Biochemist: The site features an aspartate on an exposed loop, right beside another aspartate. The target is a PaaI family thioesterase from Alloalcanivorax: MGQFDRIAEMMTPPFLRLLGVETVSIESGRVVSRLPVREALHQQNGYVHAGAVGTLADHTAGAAAGTLLDDAHMPLTAEYKVNMLRPALGVALVCEATVLKAGRALTVAESEVFAEDEQGQRKLIAKATVTLAIVPVR

The starting nanobody is: DVQLVESGGGVVQPGGSLRLSCVASGYNVKYGPFGWYRQAPGKEREKVAHIIVSGKTEYADSAKGRFTISRDESKNTVYLQMNSLRPEDTAAYYCRAVDLFLRLFYWGQGTLVTVSS

Here is the predicted structure of the unmutated complex.
């Protein structure tokens, strides 16, 4: 997790790789990701830690915004709000992010996070609205 | 690990054509934008063309109408078709990929294009 690093190449993937986030699909304006649940991701009561849920929602939304950009621009999160709706219990989390509005300077996207059980059934556990600033990549 | 390998460069007479290939491994070419860049000796690297996730393309003014970027998902390859080549197109050509989810940028090692009579 890059603290004050504002360069995209330096905000790079070790944290997402540490969490184990996987890409399921990428389409213009829409990205689906998956986070297999493991013990290291739990908080003390056995639910997936809210920080992991928030990270999944934020990064998936950023990727969705990025699908509308060329290789010389990138999205940076300006803000996001996450509503935790249900306990994060399951074998994996699945996040579906969709661009709601793409402006020249700002893109707004929405993430829905689901917990998936062993039978593949999904429950909505969190929803986020994410505002992304569009900046050049040097 | 992601690797991009360019090929298809060479020596060609003015007015000729070449097709450059950028074969990706460890990365699915449909999952991010690609750009082709070139760098002539003594000059800064410049973008020639790009293709985004939707398939929409854009070109530098110097390439418009002569070059075509395309993507073949079945071969995991991005192409640059270069027609009506001119001596000023002489450069090393590089492909660049972006992994949108990991926010990583990758460069190939380049392929040389020489346009001379």
């Amino acid at each position: 997790m890059g603290q004050f690093d504002r360069i995209a190449e330096m905000m790079t993937p070790p944290f997402l790789r540490l969490l184990g986030v996987e890409t399921v699909s990428i389409e213009s304006g829409r990205v689906v990701s998956r986070l297999p649940v493991r013990e290291a991701l739990h908080q003390q009561n056995g639910y997936v830690h809210a920080g992991a849920v928030g990270t999944l929602a934020d990064h998936t939304a950023g990727a969705a915004a990025g699908t509308l950009l060329d290789d010389a621009h990138m999205p940076l999160t300006a803000e996001y709000k996450v509503n935790m709706l249900r306990p994060a219990l399951g074998v994996a989390l699945v996040c579906e992010a969709t661009v709601l509005k793409a402006g020249r300077a700002l893109t707004v996207a929405e993430s829905e996070v689901f917990a998936e059980d062993e039978q593949g059934q999904r429950k909505l556990i969190a929803k986020a609205t994410v505002t992304l600033a569009i900046v050049p990549v040097r | 690990d992601v690797q991009l390998v360019e090929s298809g460069g060479g020596v060609v007479q003015p007015g000729g054509s070449l097709r450059l290939s950028c074969v990706a491994s460890g990365y699915n070419v449909k999952y991010g934008p690609f750009g082709w860049y070139r760098q002539a000796p003594g000059k800064e690297r410049e973008k020639v063309a790009h293709i985004i996730v939707s398939g929409k393309t854009e070109y530098a003014d110097s390439a418009k109408g002569r070059f075509t970027i395309s993507r073949d998902e079945s071969k995991n390859t991005v192409y640059l078709q270069m027609n009506s080549l001119r001596p000023e197109d002489t450069a090393a050509y590089y492909c660049r990929a972006v992994d949108l989810f990991l926010r990583l940028f990758y460069w190939g090692q380049g392929t040389l294009v020489t346009v001379s009579s």

What meets that acidic loop?

Structural biologist: All structures and binding effects here are computed, not measured, and numbering runs sequentially along each chain. The target's Asp71 forms salt bridges with the binder's Arg96 and Lys47 and a hydrogen bond with its Tyr37. Lys47 also pairs with the neighbouring Asp70, while the nonpolar residues of CDR3 spread over nearby helices, strands and loops. Each candidate is compared with the incumbent, the best design so far.

Biochemist: What does I52M+L104F do?

Structural biologist: Predicted affinity is lower. In CDR2, Met52 trades isoleucine's contact with the target's Asp70 for Leu68 and Leu69. In CDR3, Phe104 keeps the target's Thr12 but leaves Pro13 for Ala8 and Met11, and the binder's Phe105 loses Glu9. The new contacts look chemically reasonable, so they don't explain the loss.

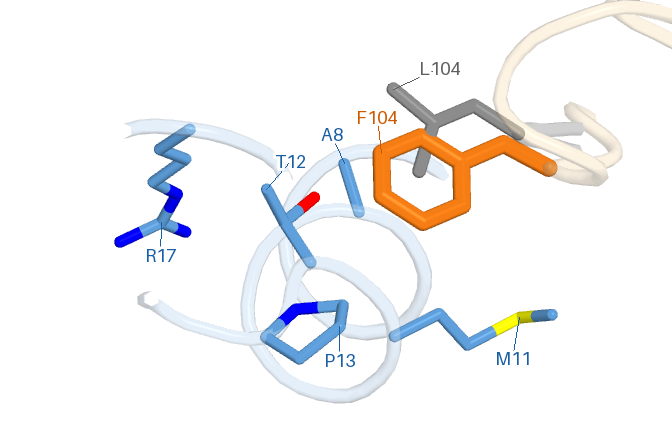
L104F near the target's Ala8, Met11, Thr12 and Pro13, with the old side chain gray, the new one orange and target residues blue. Throughout, dashed lines are the polar contacts of just the one model drawn; the description keeps to bonds found in a majority of the models.

Biochemist: And P33V, in CDR1?

Structural biologist: It is predicted to be tolerated, with no real change. Valine rests against the target's Asp70 and Asp71 just as proline does, so a compact nonpolar side chain may be enough. The starting design remains the incumbent.

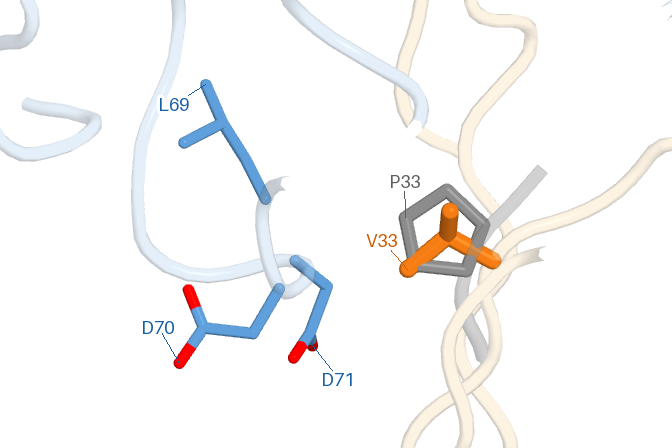
P33V beside the target's Leu69, Asp70 and Asp71.

Biochemist: How does G35F+F101Y fare?

Structural biologist: It comes out far behind in the prediction, with no reliable docking arrangement. Gly35 in CDR1 only grazes the target's Asp71, while Phe101 in CDR3 lies against Val21, Ser33, His59 and Ala63. Both mutations add bulk, and this pair can't separate their effects.

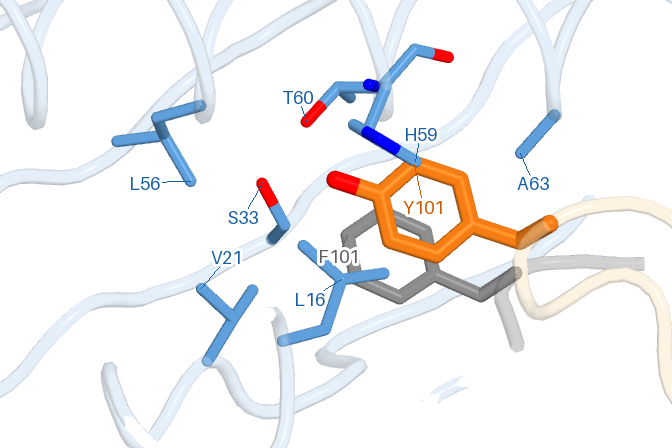
F101Y, overlaid on the earlier pose, among the target's Val21, Ser33, His59 and Ala63.

Biochemist: What about G35Y alone?

Structural biologist: That is a large predicted loss, and the binder's placement becomes uncertain. Glycine has no side chain, so my inference is that it leaves room next to the target's Asp71 that an aromatic ring would crowd.

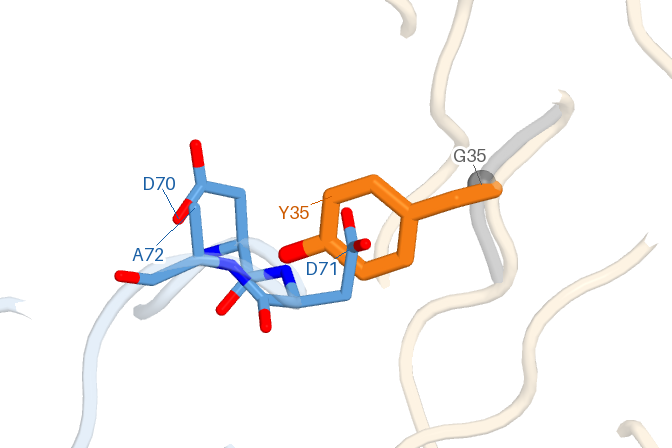
G35Y, overlaid on the earlier pose, near the target's Asp70, Asp71 and Ala72.

Biochemist: Where does I52N+R96H land?

Structural biologist: Far behind in the prediction, without a trustworthy pose. Asparagine puts a polar group where Ile52 touches the target's Asp70. Histidine is shorter than arginine and mostly uncharged, a poor substitute for Arg96's salt bridge to Asp71 and hydrogen bond to its backbone. Either mutation could contribute.

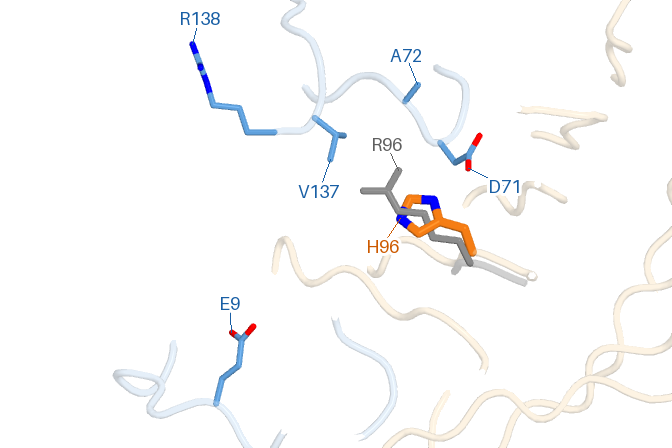
R96H near the target's Glu9, Asp71 and Ala72.

Biochemist: What happens with V53H+L100N?

Structural biologist: It is predicted to impair binding, and the modelled complex is uncertain. In the incumbent, Val53 of CDR2 sits on the target's Glu27 and Thr67, and Leu100 of CDR3 covers helical Gly66 and Thr67. Making both more polar plausibly weakens the packing around that threonine.

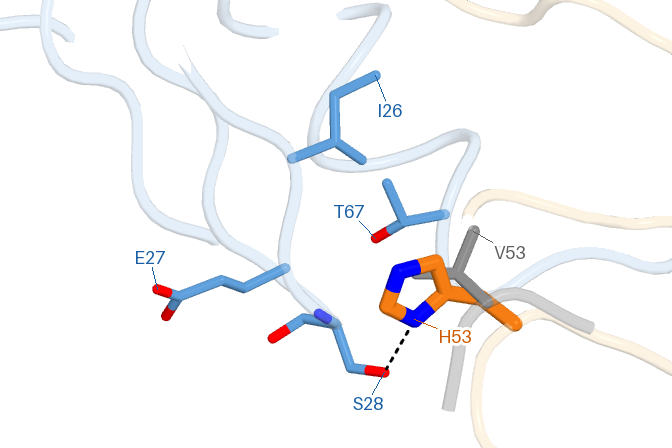
V53H beside the target's Ile26, Glu27, Ser28 and Thr67.

Biochemist: And R96L by itself?

Structural biologist: It is predicted to be severely damaging, leaving no dependable pose. Leucine offers neither a positive charge nor a side-chain hydrogen-bond donor for the target's Asp71. With nothing else changed, this points to Arg96, at the base of CDR3, as an anchor.

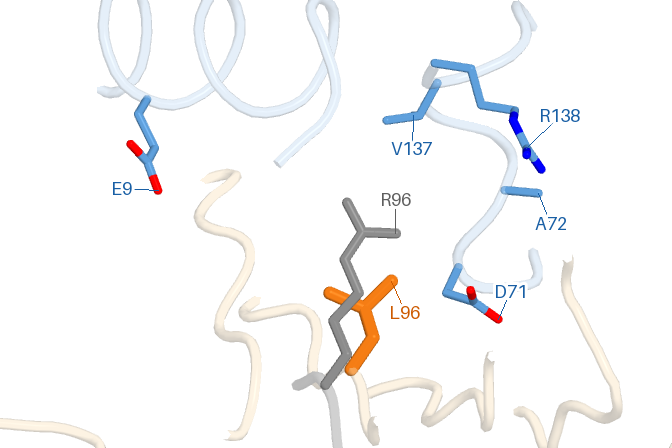
R96L near the target's Asp71, Ala72 and Val137.

Biochemist: How about P33L+H50E?

Structural biologist: Predicted affinity is much lower, and the docking is unresolved. Pro33 touches the target's Asp70 and Asp71, and His50 in CDR2 touches Asp70. Glutamate would bring negative charge to an already acidic loop, though the larger leucine might also fit badly.

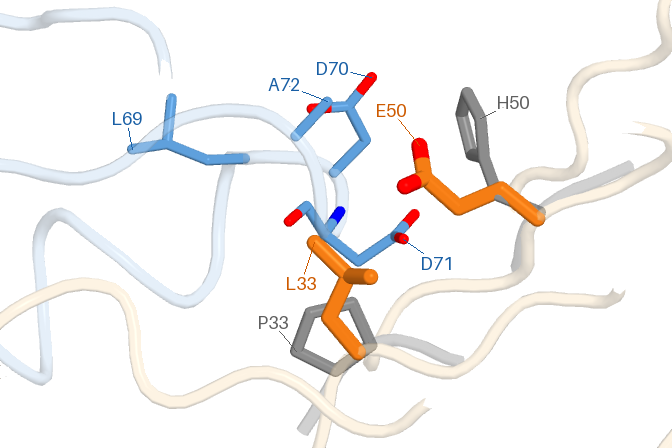
P33L+H50E, overlaid on the earlier pose, by the target's Asp70 and Asp71.

Biochemist: What does R96G give?

Structural biologist: A large predicted loss, with no convincing placement. Removing the side chain removes its salt bridge and hydrogen bond to the target's Asp71. Since glycine and leucine both fare badly, the likely cause is the missing arginine chemistry.

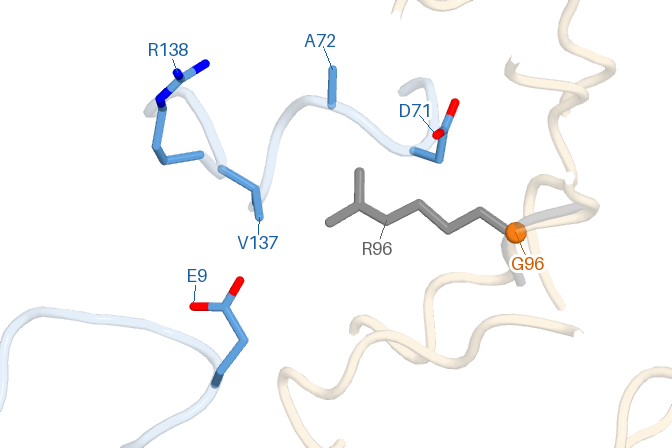
R96G, overlaid on the earlier pose, near the target's Glu9, Asp71 and Ala72.

Biochemist: And G35S+R96Y?

Structural biologist: The pair is predicted to impair binding greatly, and its pose can't be trusted. Tyrosine can donate a hydrogen bond but has no positive charge for the target's Asp71. Losing arginine could account for everything, so we can't tell whether a small serine fits at 35.

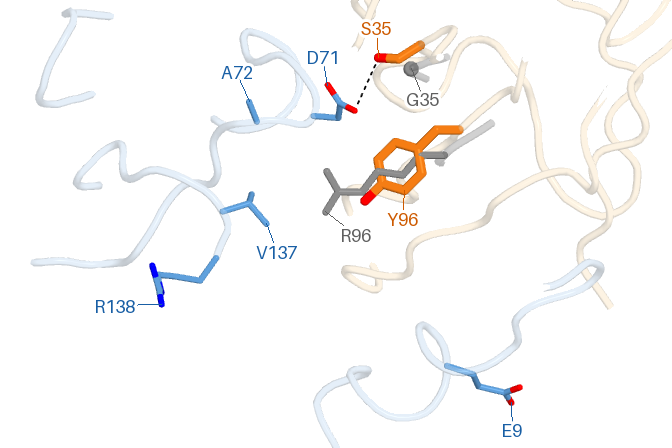
G35S+R96Y near the target's Asp71, Ala72 and Val137.

Biochemist: What comes of G35L+L102I?

Structural biologist: It falls far behind in the prediction, with no settled binding mode. Leucine at 35 may crowd the target's Asp71, as tyrosine seems to. Isoleucine also changes the branching where Leu102 of CDR3 meets the target's Pro13, but its own effect is unknown.

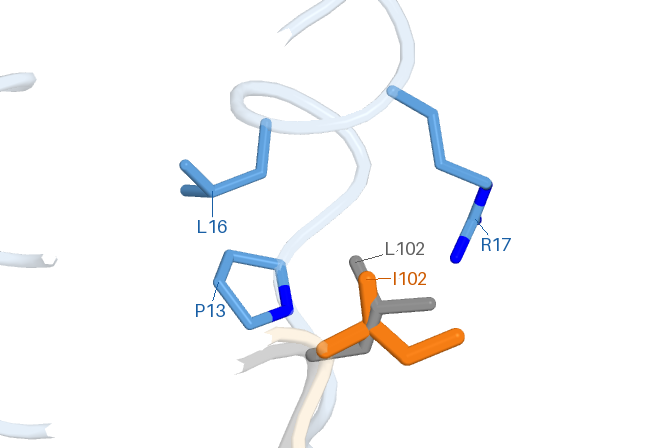
L102I beside the target's Pro13, Leu16 and Arg17.

Biochemist: How does Y31V+F101T compare?

Structural biologist: It is about level in the prediction, so the incumbent stays. Val31 in CDR1 keeps tyrosine's contact with the target's Ile26. Thr101 retains His59, gives up Val21, Ser33 and Ala63, and hydrogen-bonds to Thr23. Neither aromatic ring seems indispensable, although opposing effects could cancel.

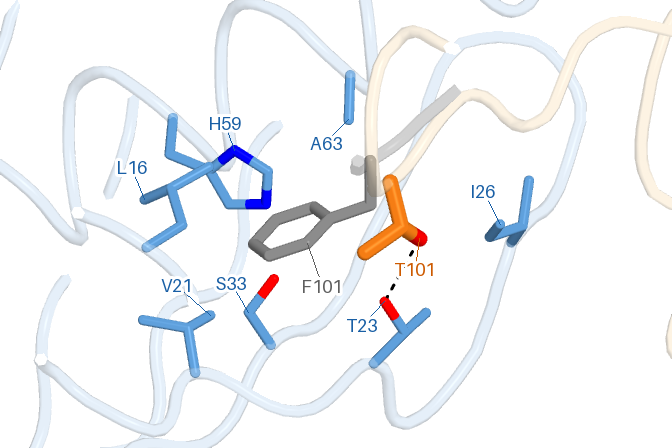
F101T near the target's Val21, Thr23, Ser33, His59 and Ala63.

Biochemist: What about H50F+F105L?

Structural biologist: It is predicted to be very damaging, and no credible pose emerges. Phenylalanine removes histidine's polar groups next to the target's Asp70, while leucine removes the CDR3 ring that lies on Glu9 and Val137. The loss could come from either or both.

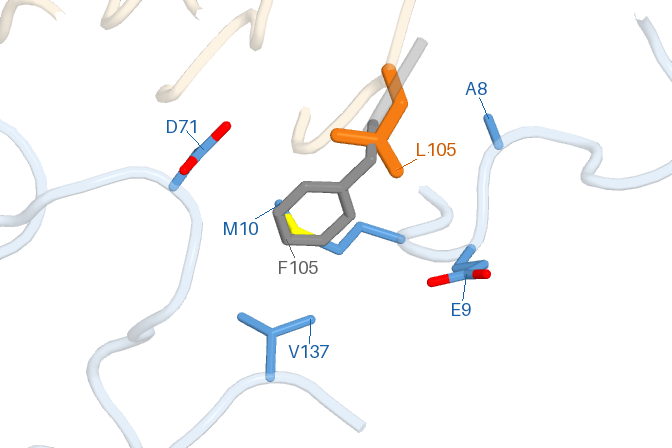
F105L near the target's Glu9, Asp71 and Val137.

Biochemist: And Y31W+R103W?

Structural biologist: That is a predicted gain, and it becomes the incumbent. Trp31 keeps the target's Ile26 and extends along the strand to Thr23. In CDR3, Arg103 only brushes the surface, whereas Trp103 settles on the target's Gly66, Met74 and Pro75, a nonpolar patch that should suit a broad ring. The binder's Phe105 loses Glu9. Added burial probably helps, but neither tryptophan can take sole credit.

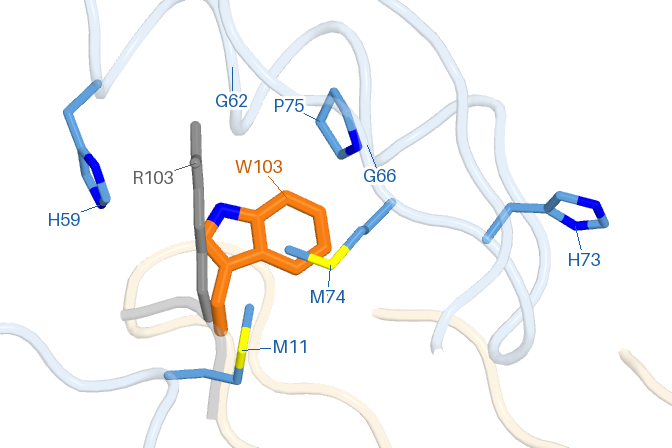
R103W by the target's Gly66, Met74 and Pro75.

Biochemist: On that background, what does F101I do?

Structural biologist: Predicted affinity is higher, so isoleucine is carried forward with both tryptophans. Phe101 contacts the target's Val21, Ser33, His59 and Ala63, with a backbone hydrogen bond to His59, while Ile101 rests only on Thr23. Those contacts don't explain the gain, though a smaller side chain might let the loop sit more comfortably.

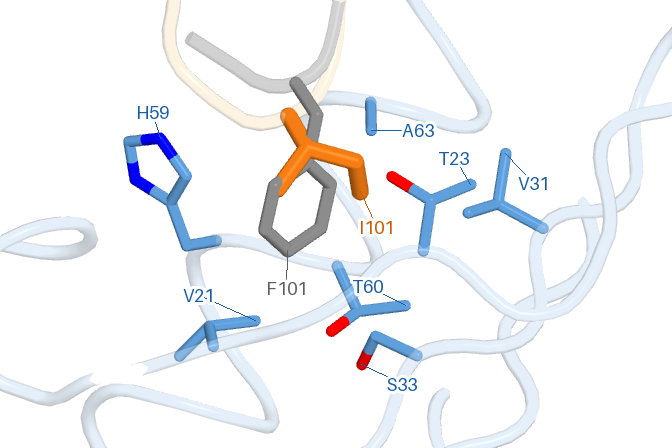
F101I near the target's Val21, Thr23, Ser33 and His59.

Biochemist: How does F105H fare?

Structural biologist: It is predicted to be tolerated, about even with the incumbent, and isn't kept. His105 preserves the contact with the target's Val137 and adds a backbone hydrogen bond to Glu9, while the binder's Arg96 gains packing against Asp71. A more polar ring apparently serves here too.

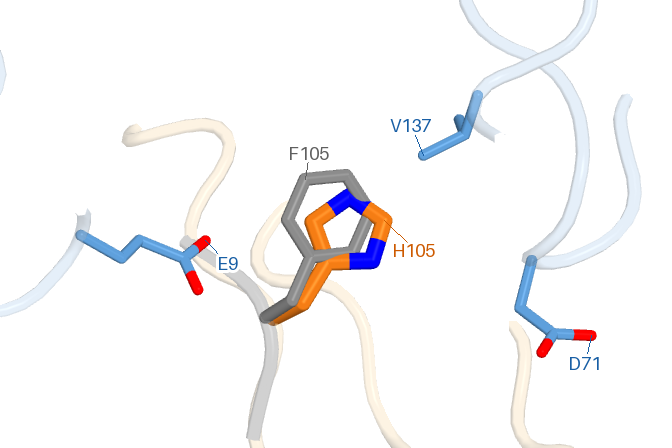
F105H beside the target's Glu9, Asp71 and Val137.

Biochemist: And V98I+F105L?

Structural biologist: That comes out far behind in the prediction. Position 98 in CDR3 leaves the target's Asp71 for Phe4 and Ile7, and position 105 leaves Val137 for Ile7 and Ala8. The binder's Arg96 loses its hydrogen bond to the Asp71 backbone, Leu100 loses Ala63, and Leu102 loses Arg17. This suggests that the binder shifts away from its anchor. F105L now appears in two heavy predicted losses, but never alone.

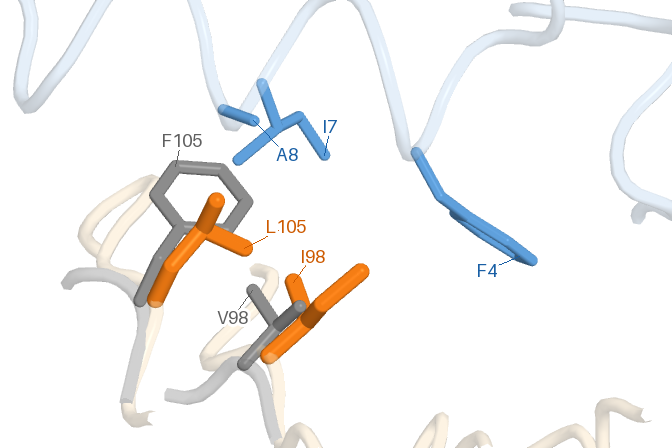
V98I+F105L, with the old binder overlaid on the new pose, by the target's Phe4, Ile7 and Ala8.

Biochemist: What does E58G+I101L do?

Structural biologist: It is predicted to be advantageous and becomes the incumbent. Leu101 keeps the target's Thr23 and also reaches Val21 and Ser33, perhaps because its shape fits that surface better. The binder's Val53 gains Ile26, while Leu102 loses Arg17 and Leu104 loses Pro14. Position 58 in CDR2 has no stable target contact before or after, but dropping a negative charge or loosening the backbone could matter, so the credit stays with the pair.

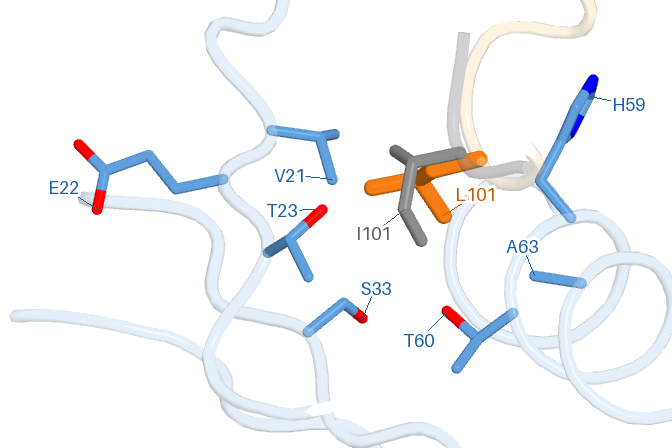
I101L among the target's Val21, Thr23 and Ser33.

Biochemist: Which design is best overall?

Structural biologist: That last candidate, carrying Y31W+E58G+F101L+R103W relative to the start. Its predicted affinity is much higher than the starting design's, and its interface is modelled with confidence. Its sequence is: DVQLVESGGGVVQPGGSLRLSCVASGYNVKWGPFGWYRQAPGKEREKVAHIIVSGKTGYADSAKGRFTISRDESKNTVYLQMNSLRPEDTAAYYCRAVDLLLWLFYWGQGTLVTVSS

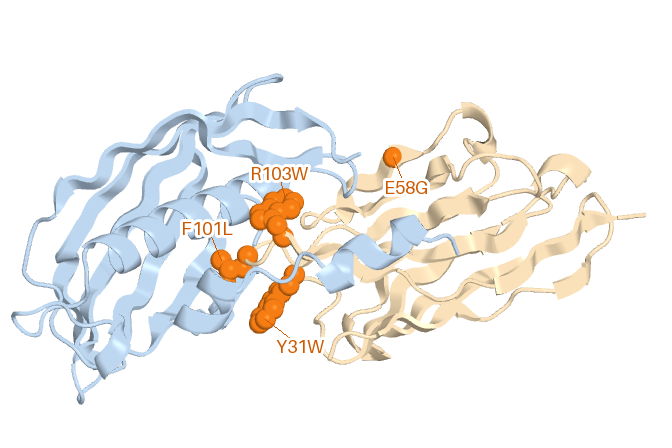
The whole final complex, with the target pale blue, the binder pale orange and side chains that differ from the start as orange spheres.

Biochemist: So what does this target want from a binder?

Structural biologist: The predictions favor positive charge and hydrogen-bond donors at the target's Asp70 and Asp71. Arg96 has the clearest support, accompanied by Lys47 and Tyr37, with Gly35 apparently leaving room. In the final model, the binder's framework Arg45 and Trp107 also engage the target's Asp5.

Beyond those charges, they favor well-fitted nonpolar side chains. Trp31 covers the target's Thr23, Val24 and Ile26, and Trp103 covers Gly66, Met74 and Pro75. Val53 and Leu100 meet at the target's Thr67, and Leu102 and Leu104 rest on Leu16 and on Thr12 and Pro13, respectively. Position 101 does best with a medium aliphatic side chain near Thr23, and position 105 accepts phenylalanine or histidine against Val137.

The predictions argue against replacing Arg96 or putting bulk at 35. More tentatively, because these mutations only appear in pairs, they disfavor glutamate or phenylalanine at 50, polar residues at 53 and 100, and leucine at 105.